The target was the nitrogenase-stabilizing/protective protein NifW from Gammaproteobacteria, with the sequence: MNQSTIQQVIANFTSIEQALEHFEIEFDSKFINEYRVPLMKRFNGNLILAKPDDWFSARRALKNAYCKIQRGRLDPHTRSACRGCTTCQRR

The starting design was an 88-residue minibinder: SPGEAIALIDRIMTAVINRAPERFAESYAKLIELREVIAEGNLDVSEEDMGELRAMLETLQNGTEELLDAIVDVMPDKLEEMIEELQS

The predicted pose of the binder on its target:
Amino acid sequence: MNQSTIQQVIANFTSIEQALEHFEIEFDSKFINEYRVPLMKRFNGNLILAKPDDWFSARRALKNAYCKIQRGRLDPHTRSACRGCTTCQRR
Amino acid sequence: SPGEAIALIDRIMTAVINRAPERFAESYAKLIELREVIAEGNLDVSEEDMGELRAMLETLQNGTEELLDAIVDVMPDKLEEMIEELQS
């Protein structure tokens, strides 16, 4: 009985920026313009696996996708640190 | 329970082999590692992580190619995060 839940909210977003704003995640617009497609793909994968049912778990799915792309954009060994990302903490 | 998590991981590993062993090779390696960490420490996996493991199994067994493509890159990272969580 939660069909108008967070998943319906997410389905209505028209851009990844709208999602980031909804979930109160600070972002760099130049970064989003450059990495939009892989960010959206990663967010979708996180949604498939986590199946969030509230604002906080959905936010975590998007935040994790954003931070992962930011950490790994040019260096295959950067998964150990999230430099300059203040919202990349996990659980 | 640790036994339930190990059984679930074994099912996921089987599903990888049956569905797309080359595509999910990195995930398979992480599943082996996660299994070992749980078994050696007799560790409990959180219900959130159990839910994500069940979603991996469902997607590998029943998902479309589009769903596999959506999770192929995130799955090994999720497994690594579970490993790190259990070892912290």

The site was mostly helical. A largely nonpolar patch of target residues G45, I48, L49 and A50 lay among the basic side chains K41, R42, K51, R60, K68, R90 and R91. The starting binder covered the patch with E52, A55 and M56 from helix 3 and L67, I71 and V74 from helix 4, while its E48, D69, D73, D77 and E81 formed salt bridges. All structures and binding effects described here were predicted by computation, and none was measured. Each candidate was made from, and compared with, the best design so far, called the parent.

The first candidate changed E to Y at position 52 in helix 3, where the glutamate had rested against target A50. Predicted affinity increased, and the candidate became the parent. The tyrosine kept that contact and also reached target L49, probably because an aromatic ring covers nonpolar side chains better than a carboxylate, which prefers water.

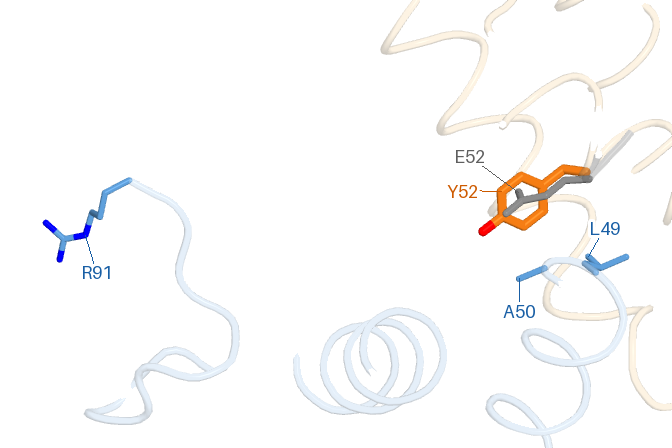
E to Y at position 52, with the old side chain in gray, the new one in orange, and target L49, A50 and R91 in blue. The close-ups each come from a single predicted structure, whose polar contacts are dashed; the text counts only contacts that most of the models share.

The next candidate combined E to D at position 48 with Y to F at position 52. Binder E48 had formed a salt bridge with target R60, and Y52 had covered target L49 and A50. Predicted affinity fell, so the parent was kept. The phenylalanine retained the ring's contacts, but the shorter aspartate made no lasting contact. The lost salt bridge was a plausible cause, although a cost from removing the tyrosine hydroxyl could not be excluded.

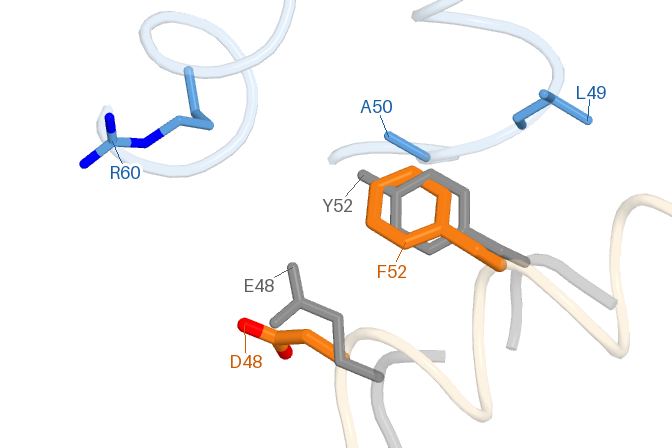
Y to F at position 52 and E to D at position 48, with target L49, A50 and R60.

M to I at position 56 was then paired with D to I at position 69. The methionine, in helix 3, had lain against target L49, while the aspartate, in helix 4, only grazed target K41 in this parent. The predicted effect was negative, and neither mutation was retained. Each isoleucine touched the same residue as its predecessor, so the contacts did not explain the result. Either a poorer fit of the branched side chain at 56 or the loss of negative charge near target K41 may have contributed.

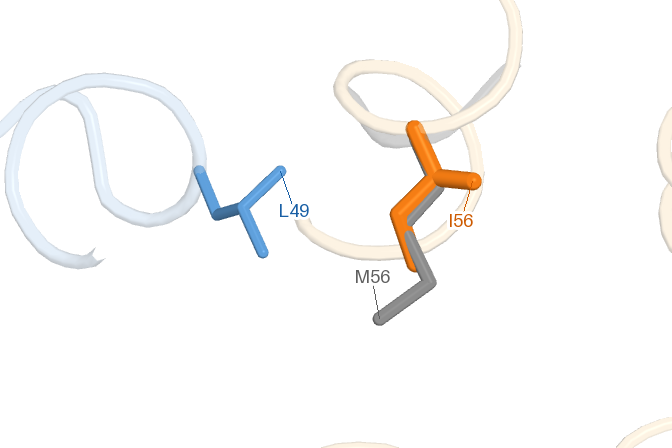
M to I at position 56, with target L49.

Another candidate changed I to E at position 71, where helix 4 met target I48 and L49. Predicted affinity decreased sharply, and the mutation was discarded. The binder could no longer be placed on the target with confidence. Glutamate would have put a charge against nonpolar side chains, which probably both removed hydrophobic packing and imposed a cost for shedding water.

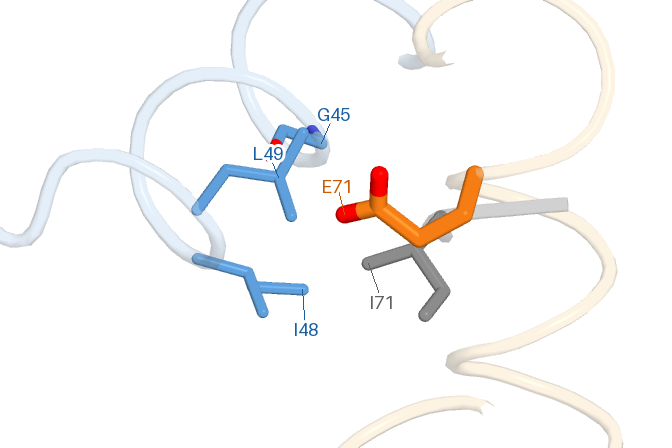
I to E at position 71, with target G45, I48 and L49.

E to P at position 58 was tested together with D to N at position 77. Binder E58 in helix 3 had formed a salt bridge with target K51, and D77 in helix 4 had paired with target R42 and K68. The predicted effect was strongly negative, leaving the parent in place. No reliable bound arrangement emerged. Both mutations removed a negative charge facing basic residues, and proline may also have disrupted helix 3, but their contributions could not be separated.

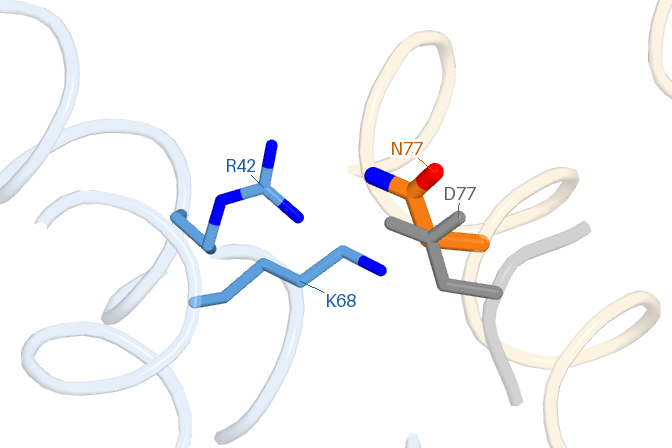
D to N at position 77, with target R42 and K68.

The following candidate carried only D to S at position 77, replacing the partner of target R42 and K68. Predicted affinity fell steeply, and the aspartate stayed. Serine made only marginal contact with those residues. This isolated mutation suggested that the salt bridges mattered greatly and that a short, neutral side chain could not stand in for the carboxylate.

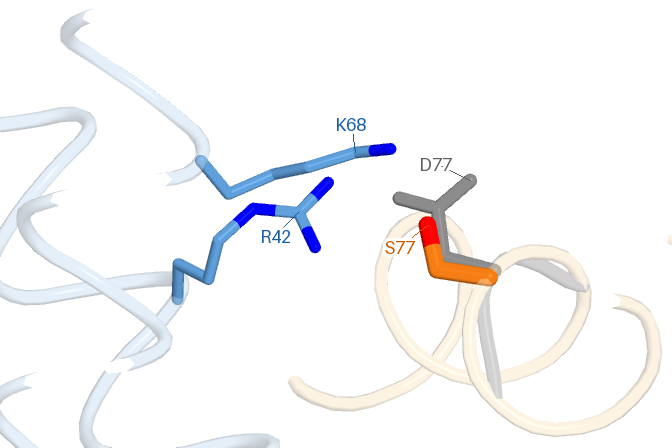
D to S at position 77, with target R42 and K68.

L to V at position 43 altered a binder loop residue that had no persistent contact with the target. Predicted affinity was essentially unchanged, and the parent was kept. The valine also stayed clear of the target, consistent with a conservative substitution outside the interface.

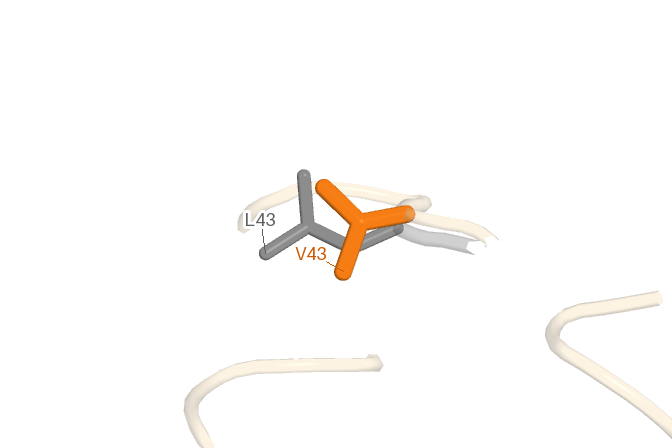
L to V at position 43, with the old binder superimposed on the new pose and no target residue near enough to draw.

Next, T to D at position 59 accompanied D to M at position 77. The threonine in helix 3 had lightly touched target I48, and the aspartate had bridged to target R42 and K68. A large decrease in predicted affinity followed, and both mutations were dropped. The binding geometry became uncertain. Losing the charge at 77 could have been enough, given the serine result, though a new carboxylate beside target I48 may have added to the cost.

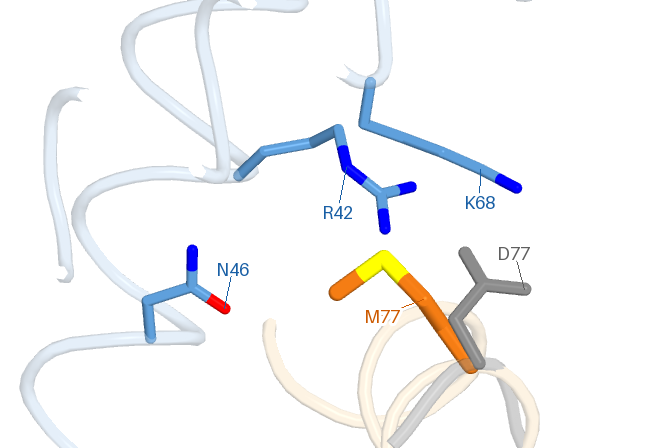
D to M at position 77, with the variant superimposed on the earlier design's pose beside target R42, N46 and K68.

In helix 4, D to E at position 69 was combined with I to R at position 71. The aspartate had brushed target K41, while the isoleucine had sat against target I48 and L49. Predicted affinity fell far below that of the parent, which was retained. The complex could not be modelled with confidence. Arginine was the likelier cause, because it brought a long, positive side chain to a nonpolar patch on a basic surface, but its effect was not isolated.

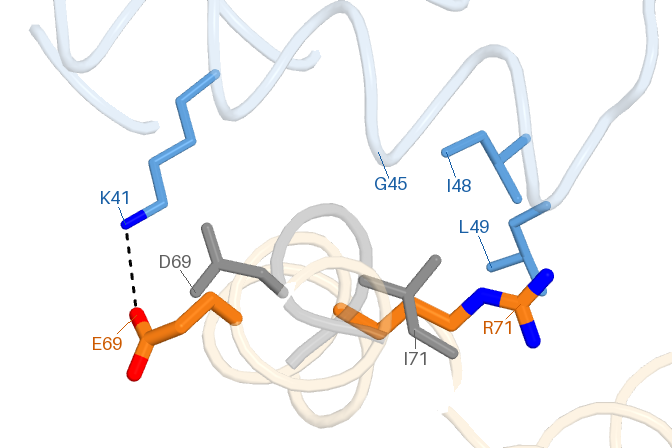
I to R at position 71 and D to E at position 69, with target K41, G45, I48 and L49.

L to V at position 67 shortened a helix 4 side chain that contacted target I48. The predicted effect was about neutral, and the mutation was not adopted. Valine still reached I48, suggesting that the full length of leucine was unnecessary. Elsewhere in this model, binder K78 came close to target R91, a potentially repulsive pairing of positive charges.

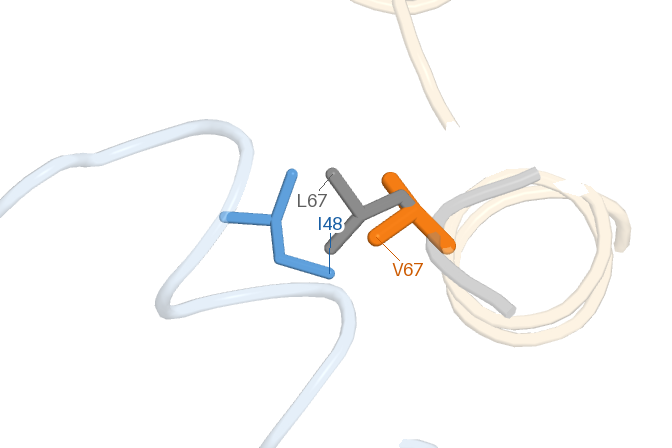
L to V at position 67, with target I48.

A further candidate joined R to M at position 23 with L to Q at position 67. The arginine in helix 2 had made no stable target contact, and the leucine had leaned on target I48. Predicted affinity rose, and both mutations passed into the new parent. M23 remained off the interface and Q67 kept the contact with I48, while binder T59 settled against target I48 and binder A70 against target N44. Glutamine may have suited the edge of the patch, offering methylene groups for packing and an amide to the solvent. Neither mutation was tested alone, however, so the gain belonged to the pair.

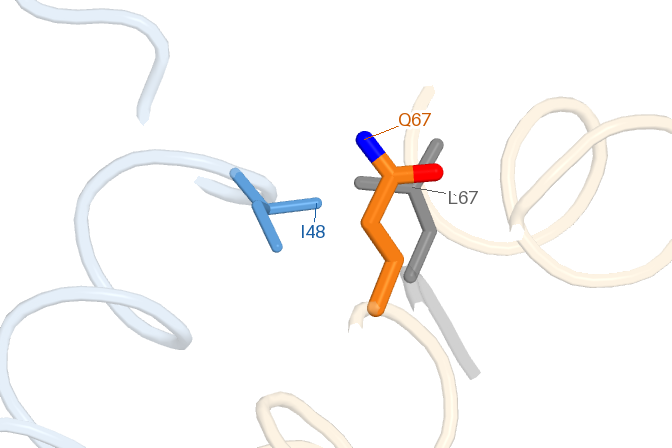
L to Q at position 67, with target I48.

M to Y at position 56 was then tested with I to V at position 71. Both original residues had contacted target L49, and the isoleucine had also met target I48. Predicted affinity decreased, and the parent stood. The tyrosine only skimmed L49, whereas the valine still touched I48 and L49, and binder M75 gained a contact with L49. The rigid ring may have fitted less well than methionine, or the smaller valine may have packed more loosely.

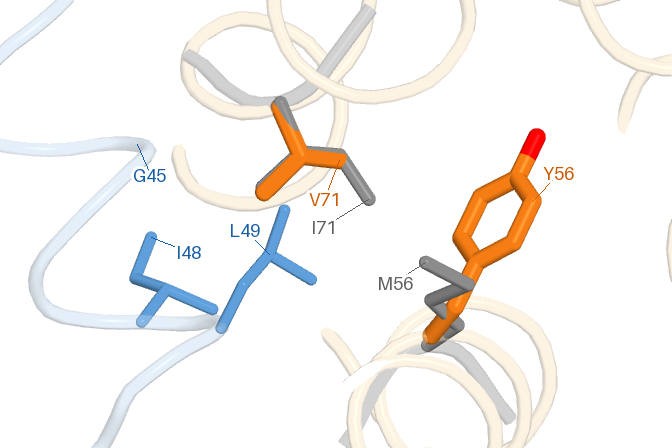
I to V at position 71 and M to Y at position 56, with target G45, I48 and L49.

D to Q at position 77 put a longer, neutral amide in place of the carboxylate that paired with target R42 and K68. The predicted effect was negative, so D77 was kept. Glutamine formed a hydrogen bond to R42, but the salt bridges were gone. That bond apparently made up for only part of the lost charge attraction.

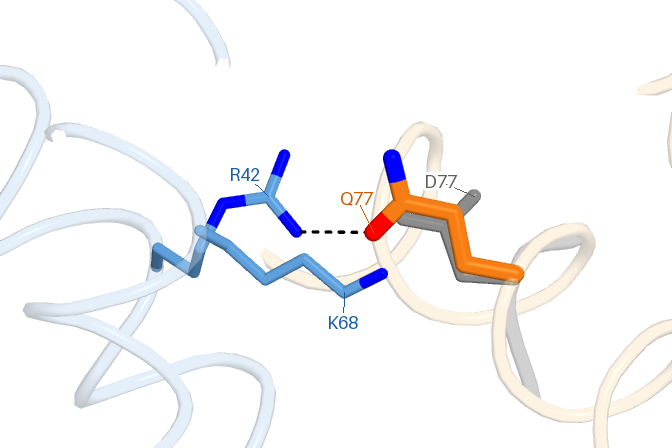
D to Q at position 77, with target R42 and K68.

The next mutation was K to I at position 78 in helix 4, where the lysine had no consistent target contact. Predicted affinity increased, making this candidate the parent. The isoleucine lay against target L49 and R91. Target R91 also gained a salt bridge with binder D49, a contact with binder Y52, and a hydrogen bond from its backbone to binder E81. Replacing the lysine probably relieved charge repulsion and let this terminal arginine settle against the binder, while also adding nonpolar surface near L49.

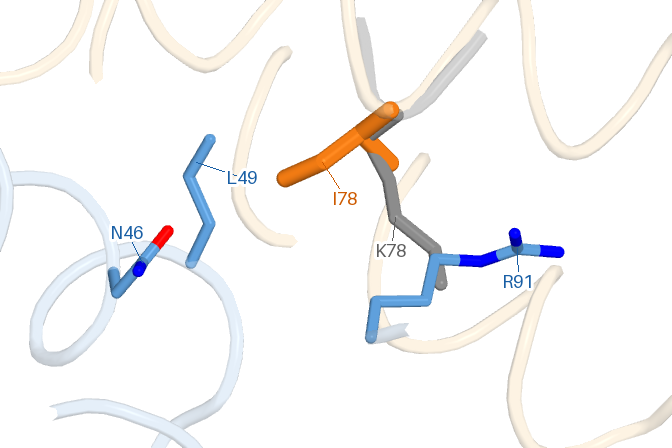
K to I at position 78, with target N46, L49 and R91.

D to E at position 73 lengthened a helix 4 residue that formed a salt bridge with target K41. Predicted affinity held about steady, and the parent was unchanged. Glutamate preserved the bridge, presumably because the flexible lysine could accommodate either length of acidic side chain.

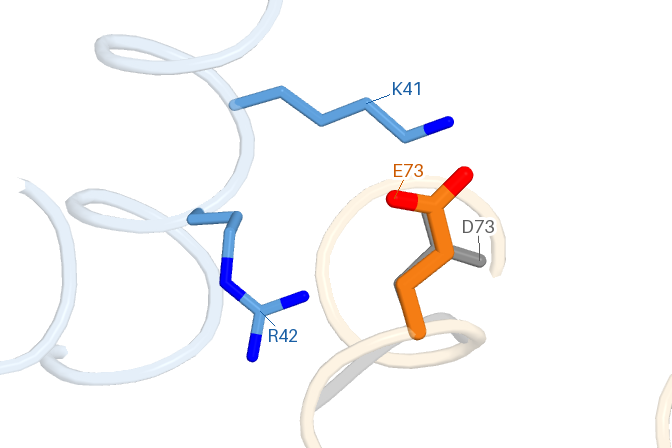
D to E at position 73, with target K41 and R42.

I to A at position 71 was combined with D to P at position 73. The isoleucine had covered target G45, I48 and L49, and the aspartate had paired with target K41. Predicted affinity decreased greatly, and neither mutation was kept. Alanine made no lasting contact, while proline touched K41 without a salt bridge and had a backbone hydrogen bond to target R42. Binder V74 gained contact with target L49, but M56 lost it, and binder D49 and Y52 lost target R91. A gap in the nonpolar packing, a distorted helix 4, or both could have caused this wider loosening.

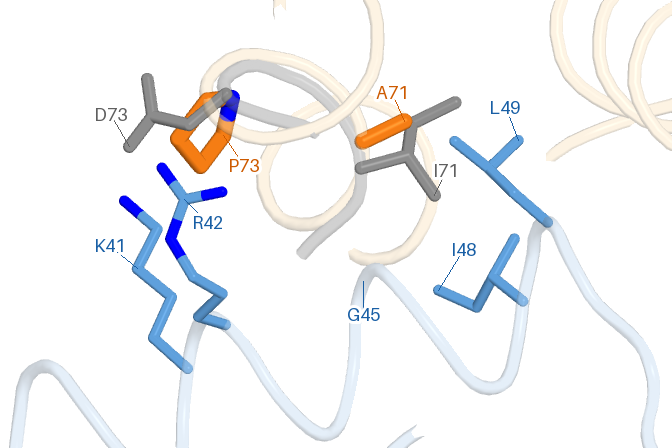
D to P at position 73 and I to A at position 71, with target K41, R42, G45, I48 and L49.

I to V at position 78 trimmed the side chain that met target L49 and R91. There was little change in predicted affinity, and isoleucine was retained. Valine kept only a glancing contact with L49, which binder V74 now also reached. That contact may have compensated, or the earlier gain at 78 may have owed more to removing lysine than to the exact shape of isoleucine.

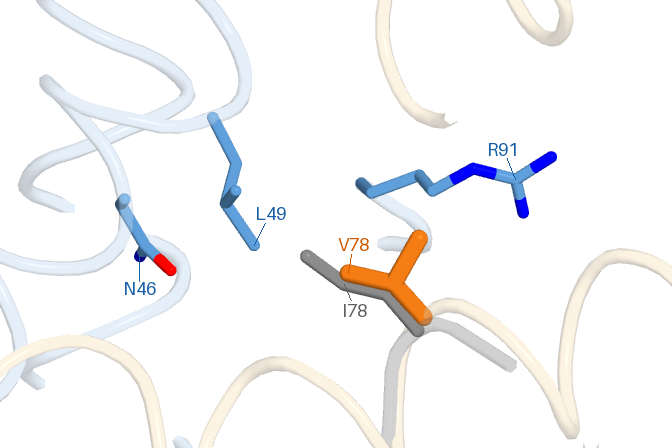
I to V at position 78, with target N46, L49 and R91.

M to L at position 56 exchanged one nonpolar side chain for another opposite target L49. Predicted affinity fell, and the methionine stayed. Leucine still contacted L49, so no lost contact accounted for the decrease. The flexible, unbranched methionine may have fitted this spot more closely, an interpretation also compatible with the candidates that carried isoleucine or tyrosine there.

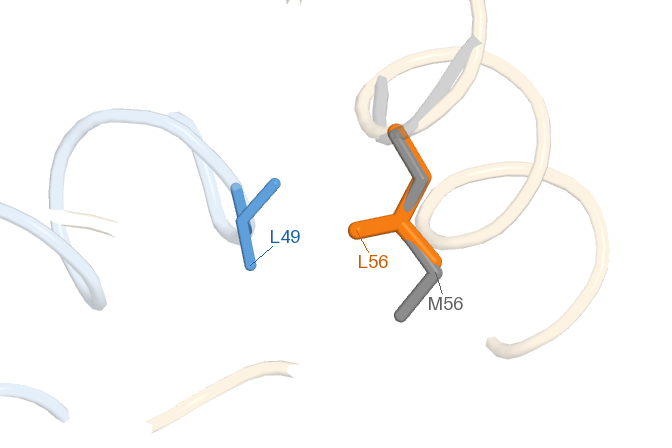
M to L at position 56, with the old binder superimposed on the new pose beside target L49.

Y to V at position 52 was paired with V to W at position 72. The tyrosine had contacted target L49, A50 and R91, while the valine in helix 4 had just reached target K41. The predicted effect was large and negative, and the parent was kept. V52 scarcely reached L49 and A50, and W72 remained marginal to K41. Binder D73 gained a salt bridge with target R42, but binder D49, T59 and A70 lost their contacts with target R91, I48 and N44, respectively. Loss of the ring at 52 was the more evident explanation, although the bulky tryptophan may have contributed.

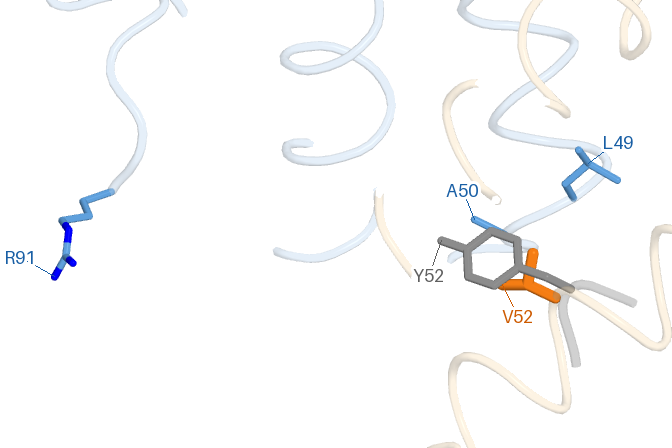
Y to V at position 52, with target L49, A50 and R91.

The best design overall carried R to M at position 23, E to Y at position 52, L to Q at position 67 and K to I at position 78. Its predicted affinity was far higher than that of the starting design, and its interface was modelled with confidence. Its sequence was: SPGEAIALIDRIMTAVINRAPEMFAESYAKLIELREVIAEGNLDVSEEDMGYLRAMLETLQNGTEEQLDAIVDVMPDILEEMIEELQS

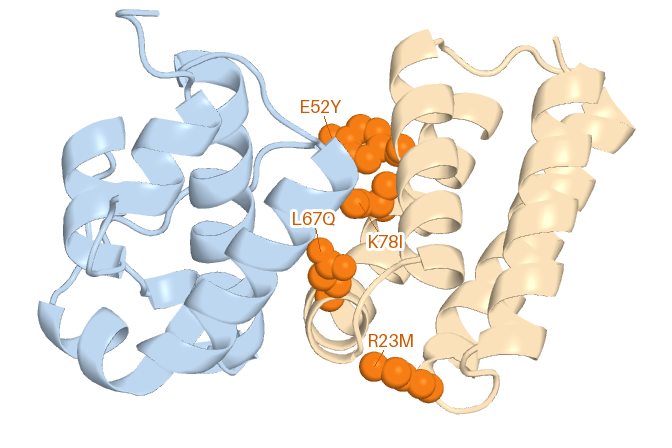
The whole final complex, with the target in pale blue, the binder in pale orange, and side chains that differ from the start as orange spheres.

Taken together, the predictions favored a binder with close nonpolar packing over target G45, I48, L49 and A50. On the binder, this meant isoleucine at 71, methionine at 56 and an aromatic ring at 52, with tyrosine the best supported, alongside contacts from A55, T59 and V74. Position 78 favored isoleucine or valine over lysine near target R91. Position 67 was more permissive, accepting leucine, valine or, in combination with M23, glutamine.

Around that patch, the predictions favored acidic binder residues facing the target's lysines and arginines. Aspartate at 77, opposite target R42, was preferred to every replacement tried, and either aspartate or glutamate served at 73, opposite target K41. Binder D49, E58, D69, E81, E84 and E85 also formed salt bridges in the final model, though none was tested alone. The predictions argued against a charged residue at 71, a neutral one at 77 and a positive one at 78. Less directly, because the evidence came from paired mutations, they also disfavored small side chains at 52 or 71 and proline within either interface helix.